# Fitting a helical minibinder to ribosomal protein uS9

The starting design is a 78-residue minibinder that lays two of its helices against small ribosomal subunit protein uS9 from Planctomycetia. Every structure and effect described here rests on computational prediction, not measurement.

Target sequence: MVAPKKDTLTGEALGTGRRKTSVARVRVRAGSGKVTINGRDLLHYFPRIEDQRNVLDALDLTGQREAVDVNIRVAGGGLTGQSGACKMGLARALISHNGELFGPLRDNNFLTRDSRMKERKKYGLRGARRGVQFSKR

Starting binder: SMDARIREIVERSQAVGQRLLRNGRAARTPRKKHSVIVVARNNIAVLEKFEPKARSPRILRMVRRLLRFLRRLIRALQ

Computed backbone of the complex, before any changes:
Amino acid sequence: MVAPKKDTLTGEALGTGRRKTSVARVRVRAGSGKVTINGRDLLHYFPRIEDQRNVLDALDLTGQREAVDVNIRVAGGGLTGQSGACKMGLARALISHNGELFGPLRDNNFLTRDSRMKERKKYGLRGARRGVQFSKR
Amino acid sequence: SMDARIREIVERSQAVGQRLLRNGRAARTPRKKHSVIVVARNNIAVLEKFEPKARSPRILRMVRRLLRFLRRLIRALQ
Repeated sequence: MVAPKKDTLTGEALGTGRRKTSVARVRVRAGSGKVTINGRDLLHYFPRIEDQRNVLDALDLTGQREAVDVNIRVAGGGLTGQSGACKMGLARALISHNGELFGPLRDNNFLTRDSRMKERKKYGLRGARRGVQFSKR
Repeated sequence: SMDARIREIVERSQAVGQRLLRNGRAARTPRKKHSVIVVARNNIAVLEKFEPKARSPRILRMVRRLLRFLRRLIRALQ
């Protein structure tokens, strides 16, 4: 379903995500885990844990957090809508980067907009709470 | 410090591992089993990259325990 998109000049994998009025344009390349949003560090751009998780969960699930660098340009809407747009765009960019990731990302609902249903239905399948993100936790 | 970084990596991969266990138990088709295996392999690769860099015996034990878990999960799904 998701067609791979690469920048012909840089080779970076591309993905666009939308949520409400927010649009995120995501670039992924091989790297060491740097995540930049609108020129700022992820933790600085999204101070809320839930919004940070929207960006980091796909990277953690797929094992790519330590293997890629991510650059996002996002605009429109509020921070919550923007983080949702980033989640979708990153999932698409990761699939463009490595097509094997389509199944895992689809099966864990990174390609769907209904995060409320995902959290309720999938509680036993996944800890999407704060403790999963940075501590075991 | 490197051990602190590895501890964070292990903690993230432990959380993923719990999800993989649940998804693997629910996987009824080869396609879904393969999706779980792909994620497990990717996490194993990260852990293997950082394992030789662990200095603390406690951190090294956490890495090795998680590697054994993920490898067993893959074997169970194949």

On the binder's first helix, R5, I9 and R12 gather around target E66, and R12 also forms a salt bridge with target D60. V16 and R19 lean on target L61, while N23 hydrogen-bonds to target N108. On the second helix, R31 and S35 engage target D107, V38 and V39 cover target P104, and N42 hydrogen-bonds to the backbone of target T62.

Each mutant is built on, and compared with, the best design so far, called the template. Residues belong to the binder unless labelled as the target's.

## 1. A15M/R19I/G24A

The A15M/R19I/G24A mutant is predicted to be a stronger binder than the starting design. Where R19 rested against target L61, the shorter I19 only grazes target L61 and N108. Positions 15 and 24 make no lasting target contact, though replacing glycine with alanine may steady the first helix. The contacts do not explain the gain, and all three changes enter the template.

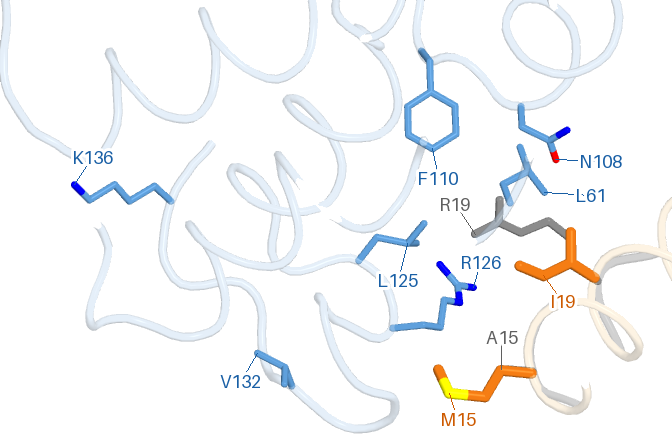
R19I and A15M with target residues including L61 and N108, showing old side chains in gray, new ones in orange and the target's in blue. Only one of the repeated predictions is pictured each time, with dashes for its possible hydrogen bonds; the description keeps to bonds found in a majority of the models.

## 2. S13K/V46I

When S13K/V46I is introduced, the modelled complex is much tighter. S13 had no stable partner, whereas K13 forms a salt bridge with target E66. On the second helix, I46 keeps valine's contact with target E66 and also reaches target A67. The binder shifts, settling I19 against target L61 and separating R5 from target E66. Complementary charge and fuller packing may both contribute, and both changes are kept.

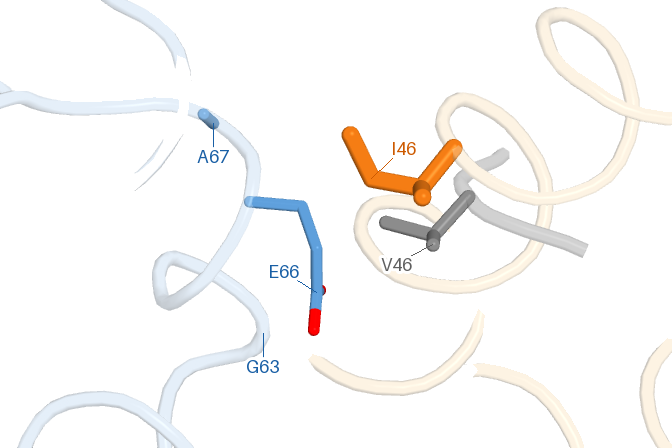
V46I beside target G63, E66 and A67.

## 3. R12W/N23L/S35H

With R12W/N23L/S35H, affinity is expected to decrease sharply. In the template, R12 pairs with target E66, S35 hydrogen-bonds to target D107, and N23 brushes target N108. The mutant cannot be placed reliably, so its contacts are unknown. Tryptophan cannot supply arginine's charge, and histidine may be too bulky for serine's place. The template stays.

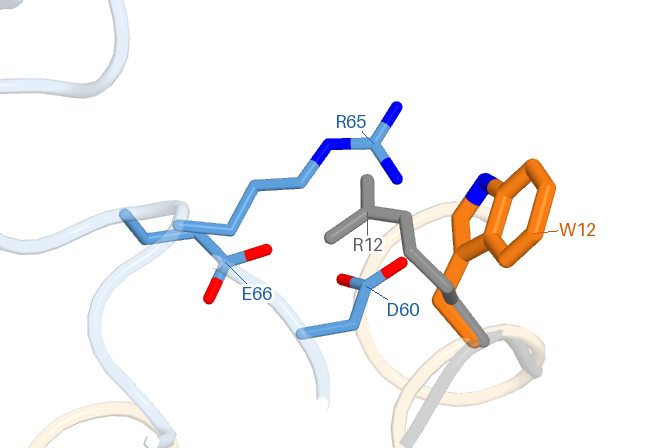
R12W laid onto the template's pose, with target D60, R65 and E66.

## 4. R31S/N43L/V63M

Following R31S/N43L/V63M, the binder is predicted to bind about as strongly as before. R31 formed a salt bridge with target D107 but sat close to the positive target R106. Serine gives up both attraction and repulsion, which may cancel. The pose shifts, yet position 43 still only skims target G63, and position 63 on the binder's third helix stays out of the interface. Nothing is carried forward.

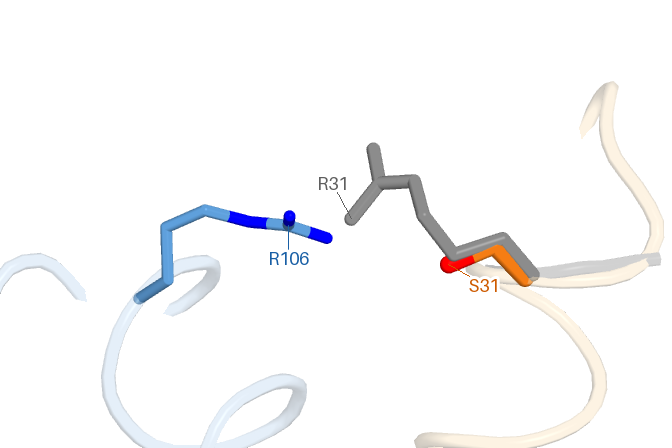
R31S near target R106, with the old binder laid onto the new pose.

## 5. R31K/V38D/N43Y

When you put R31K/V38D/N43Y into the binder, predicted affinity falls steeply, and no dependable arrangement emerges. V38 normally lies against target E100 and P104, so aspartate would put a negative charge beside a glutamate and a nonpolar ring. That is a plausible cause, although the other two changes cannot be excluded.

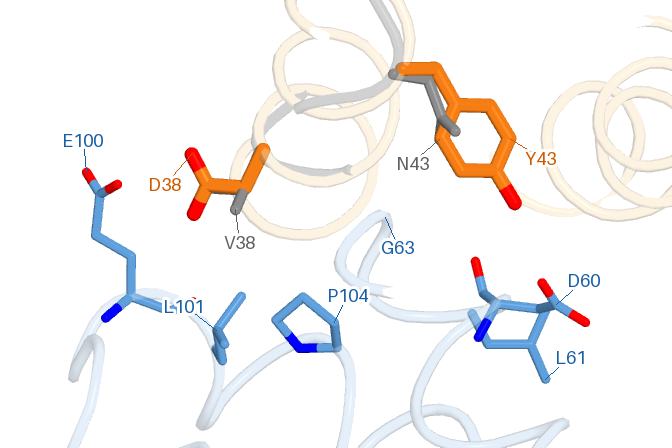
N43Y and V38D on the template's pose, with target residues including G63, E100 and P104.

## 6. V16E/R31Y

The V16E/R31Y mutant is computed to be a far weaker binder than the template. V16 touched target D60, and E16 now brings a like charge to that spot, probably causing repulsion. Y31 hydrogen-bonds to target R106 but loses the salt bridge with target D107. K32 takes over that bridge in the shifted pose, without rescuing the design.

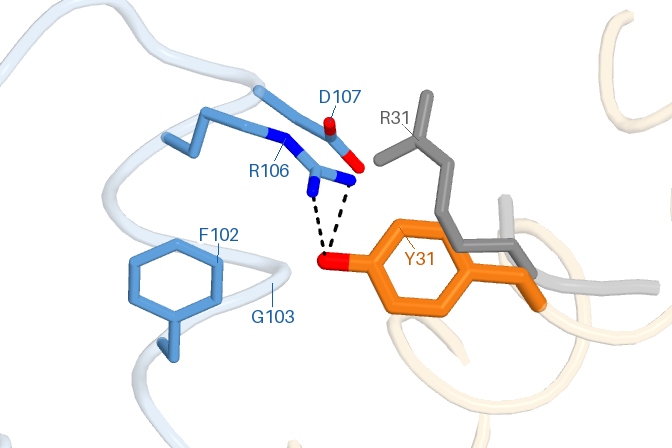
R31Y among target F102, G103, R106 and D107.

## 7. V38N/N42Q

When V38N/N42Q is introduced, the predicted complex is much weaker, and its geometry is uncertain. Asparagine makes position 38 polar where valine met target P104. Glutamine lengthens the side chain that hydrogen-bonded to the backbone of target T62. Either could spoil the fit, since hydrogen bonds depend on reach as well as chemistry.

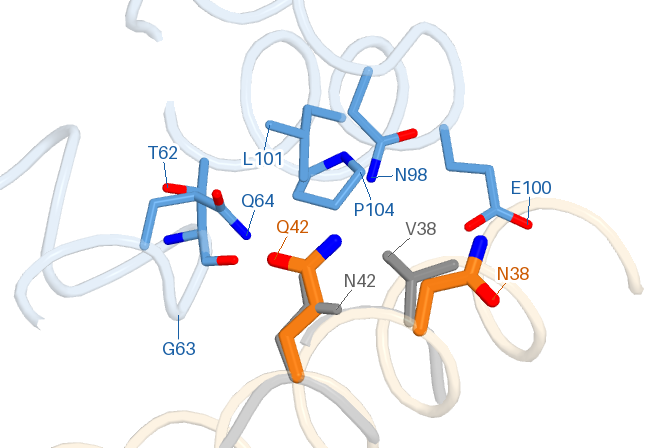
N42Q and V38N on the template's pose, with target residues including T62, G63, E100 and P104.

## 8. R12K/R31P/V38A

With R12K/R31P/V38A, affinity is expected to drop greatly, and no trustworthy pose is found. Lysine keeps the charge of R12 but lacks its broad guanidinium group for pairing with target E66. Proline may disturb the second helix, and alanine offers target P104 less surface than valine. These effects cannot be separated here.

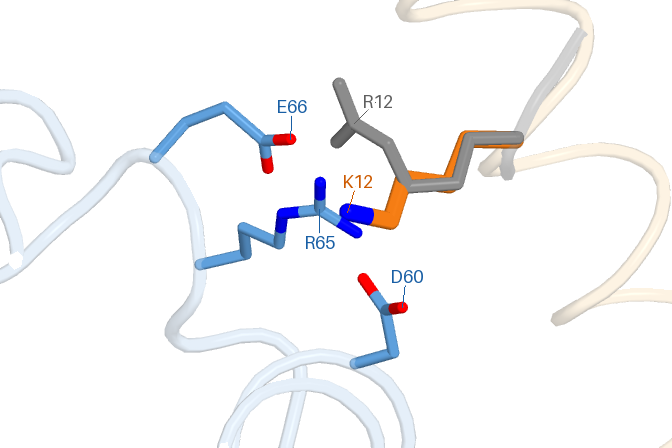
R12K overlaid on the template's pose near target D60, R65 and E66.

## 9. R5Y/I19Q/R31M

Following R5Y/I19Q/R31M, the binder is predicted to bind more weakly. Position 5 stays at the fringe, by target S32. Q19 still meets target L61, but a polar amide probably suits leucine less well than isoleucine does. M31 remains against target R106 without bridging to target D107, a loss that mutant 4 tolerated.

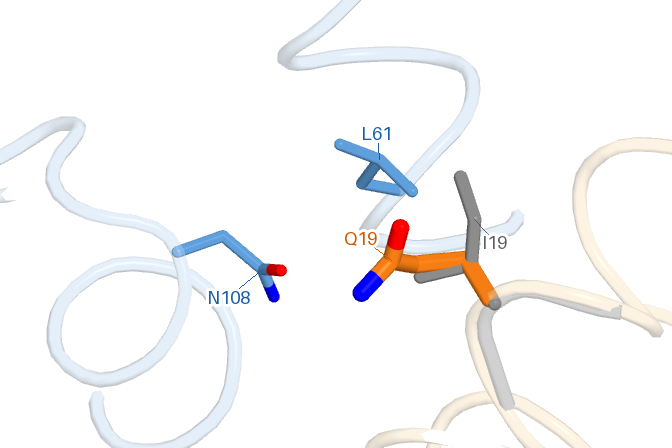
I19Q beside target L61 and N108.

## 10. R12Q/V38F/I46H

When you put R12Q/V38F/I46H into the binder, computed affinity falls sharply, leaving its placement unresolved. Target E66 loses both the charge of R12 and the aliphatic surface of I46. Phenylalanine may also crowd the space that V38 filled beside target E100 and P104.

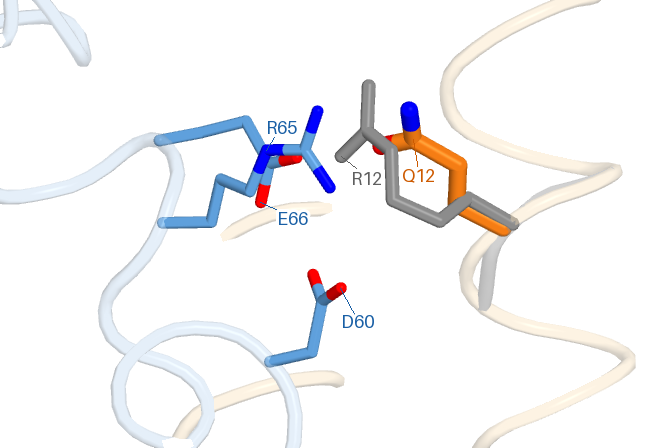
R12Q placed on the template's pose, with target D60, R65 and E66.

## 11. I9L/R12D

The I9L/R12D mutant is predicted to be a much weaker binder than the template, with no clear docking position. Both original residues contacted target E66. Leucine is a modest change of shape, whereas aspartate reverses a charge next to target D60 and E66, making repulsion the likelier explanation.

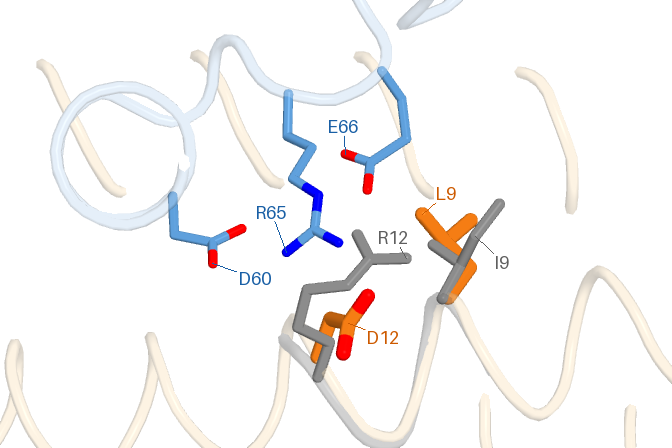
R12D and I9L on the template's pose, near target D60, R65 and E66.

## 12. R5K/R12H/N43S

When R5K/R12H/N43S is introduced, the modelled complex is far weaker, and its contacts cannot be read reliably. R5 and N43 had only glancing contacts, so suspicion falls on position 12. Histidine is shorter than arginine and mostly neutral, a poor substitute in the salt bridge with target E66.

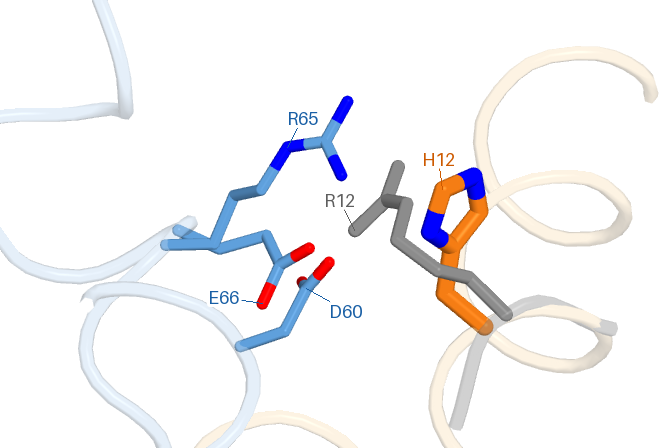
R12H set onto the template's pose beside target D60, R65 and E66.

## 13. R12G/K13P/N43Q

With R12G/K13P/N43Q, affinity is expected to decrease greatly, and the binder finds no convincing seat. R12 and K13 both formed salt bridges with target E66, which neither replacement can do. Adjacent glycine and proline may also break the first helix, probably outweighing the peripheral change at position 43.

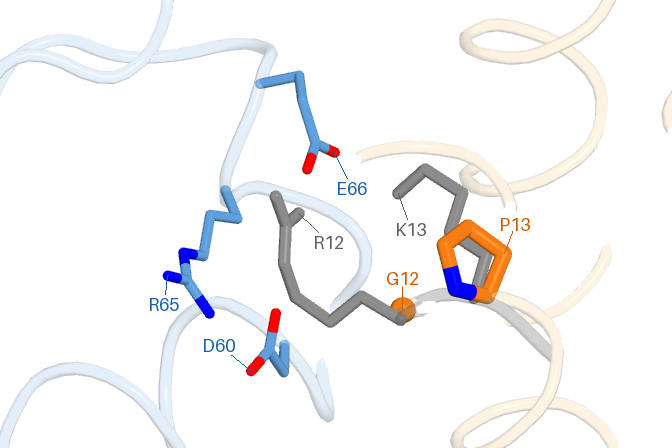
R12G and K13P on the template's pose, with target D60, R65 and E66.

## 14. I9V/K32H/V38Y

Following I9V/K32H/V38Y, the binder is predicted to bind much more weakly. V9 loses isoleucine's contact with target E66, while H32 meets target D107 more fully than lysine did. Y38 leaves target P104, lies against target E100 and L101, and hydrogen-bonds to target N98. The binder shifts, pulling I19 off target L61 and I46 off target A67. The new contacts apparently do not repay those lost.

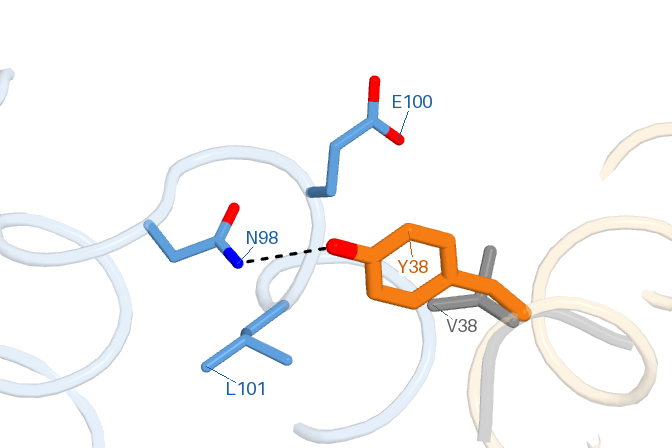
V38Y with target N98, E100 and L101, the old binder laid onto the new pose.

## 15. R12N/R31Y/N43S

When you put R12N/R31Y/N43S into the binder, predicted affinity plunges, and the binding mode is undefined. The changes remove the arginines that paired with target E66 and D107. Since mutant 4 tolerated losing both R31 and N43, the short, neutral N12 is the leading suspect, though Y31 may contribute.

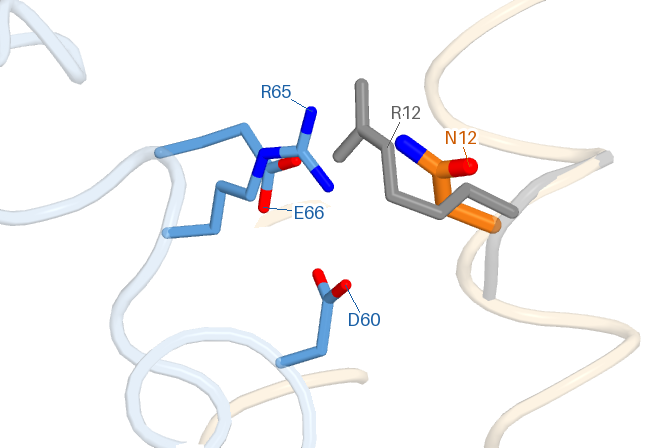
R12N superimposed on the template's pose by target D60, R65 and E66.

## 16. K13H/K32Q/N43L

The K13H/K32Q/N43L mutant is about the same as the template in predicted binding. H13 replaces lysine's salt bridge to target E66 with a hydrogen bond, suggesting that a polar partner can suffice here. Q32 and L43, like their predecessors, only brush target D107 and G63, respectively. The changes are not adopted.

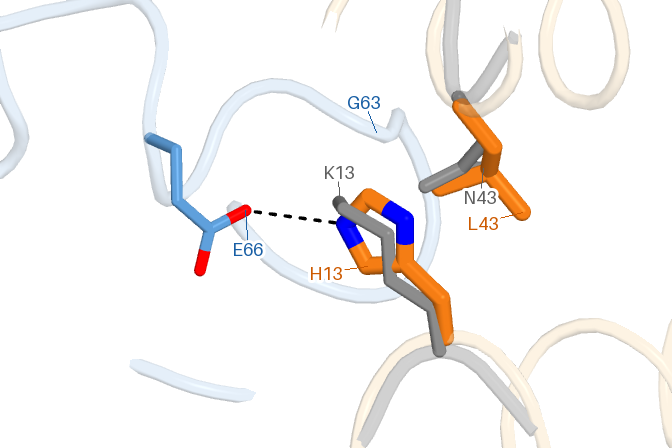
K13H and N43L with target G63 and E66, the old binder laid onto the new pose.

## 17. K32R/N43R

When K32R/N43R is introduced, the computed complex is much weaker. Both positions were marginal, but R32 now forms a salt bridge with target D107 and R43 hydrogen-bonds to the backbone of target D60. Meanwhile the binder moves, lifting V16 off target D60 and I19 off target L61. The long side chains may gain their partners at the expense of the first helix's packing.

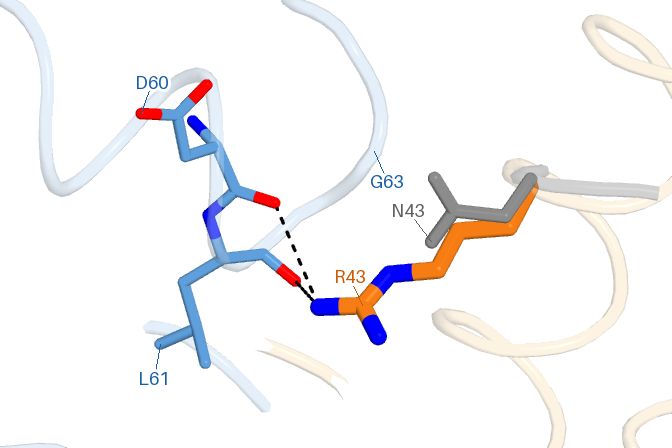
N43R beside target D60, L61 and G63.

## 18. Q14E/N23Q/R31S

With Q14E/N23Q/R31S, affinity is expected to increase. N23 only grazed target N108 in the template, and the longer Q23 hydrogen-bonds to it. S31 gives up the bridge to target D107 but replaces a like-charge encounter with a hydrogen bond to target R106. Position 14 stays outside the interface. Mutant 4 also contained R31S and showed no gain, so serine alone cannot take the credit. All three changes enter the template.

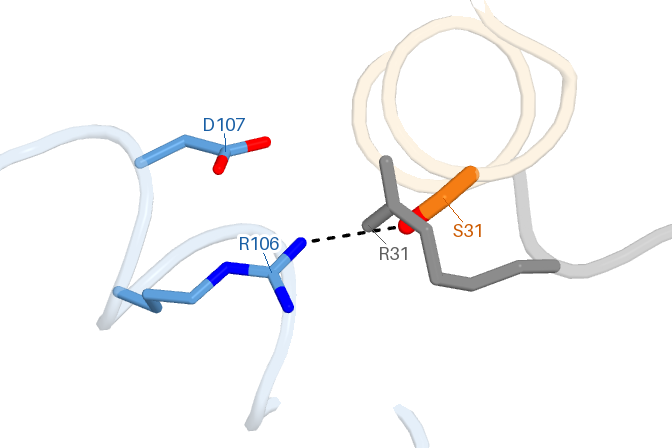
R31S with target R106 and D107.

## 19. R5D/R12A

Following R5D/R12A, the binder is predicted to bind far more weakly and cannot be positioned with any certainty. R5 only skimmed target S32, but R12 formed salt bridges with target D60 and E66. Alanine can make neither, and D5 adds an acid to the same helix, which may compound the loss. The template stays.

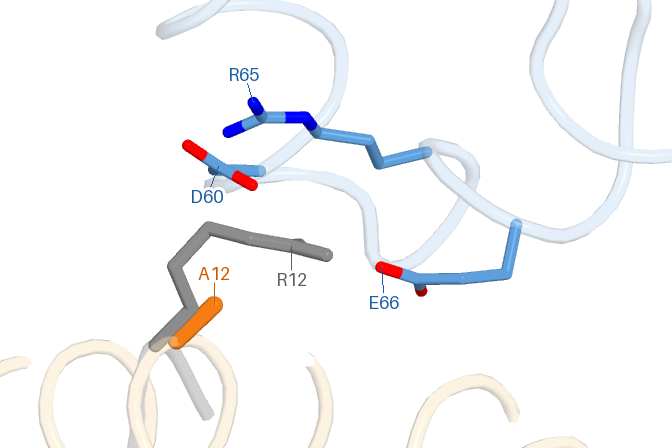
R12A laid onto the template's pose near target D60, R65 and E66.

## What this target wants

The best design is mutant 18, carrying S13K/Q14E/A15M/R19I/N23Q/G24A/R31S/V46I. It is predicted to bind far more strongly than the start, with a confidently modelled interface.

Final binder: SMDARIREIVERKEMVGQILLRQARAARTPSKKHSVIVVARNNIAILEKFEPKARSPRILRMVRRLLRFLRRLIRALQ

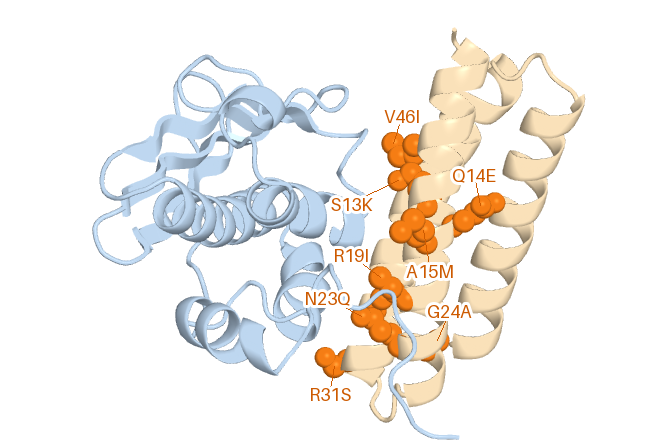
The final complex, with the target pale blue, the binder pale orange and side chains that differ from the start as orange spheres.

The predictions favor positive charge facing target D60 and E66, above all arginine at binder position 12. Every mutant replacing it, even with lysine, loses a reliable pose, although each carries other changes too. Position 13 suits a partner for target E66, with lysine retained and histidine apparently tolerated.

They also favor aliphatic side chains at I9, V16, I19, V38, V39 and I46, covering target L61, P104 and the surface around the acidic pair. Valine looks especially well matched at position 38, where smaller, polar, acidic and aromatic replacements all belong to mutants that fare much worse. Neutral polar residues complete the interface: Q23, S31, S35 and N42 hydrogen-bond to target N108, R106, D107 and the T62 backbone, respectively.

The predictions argue against acids facing target D60, E66 or E100, against helix breakers at contact positions, and against long or bulky side chains that win a new contact while displacing existing packing.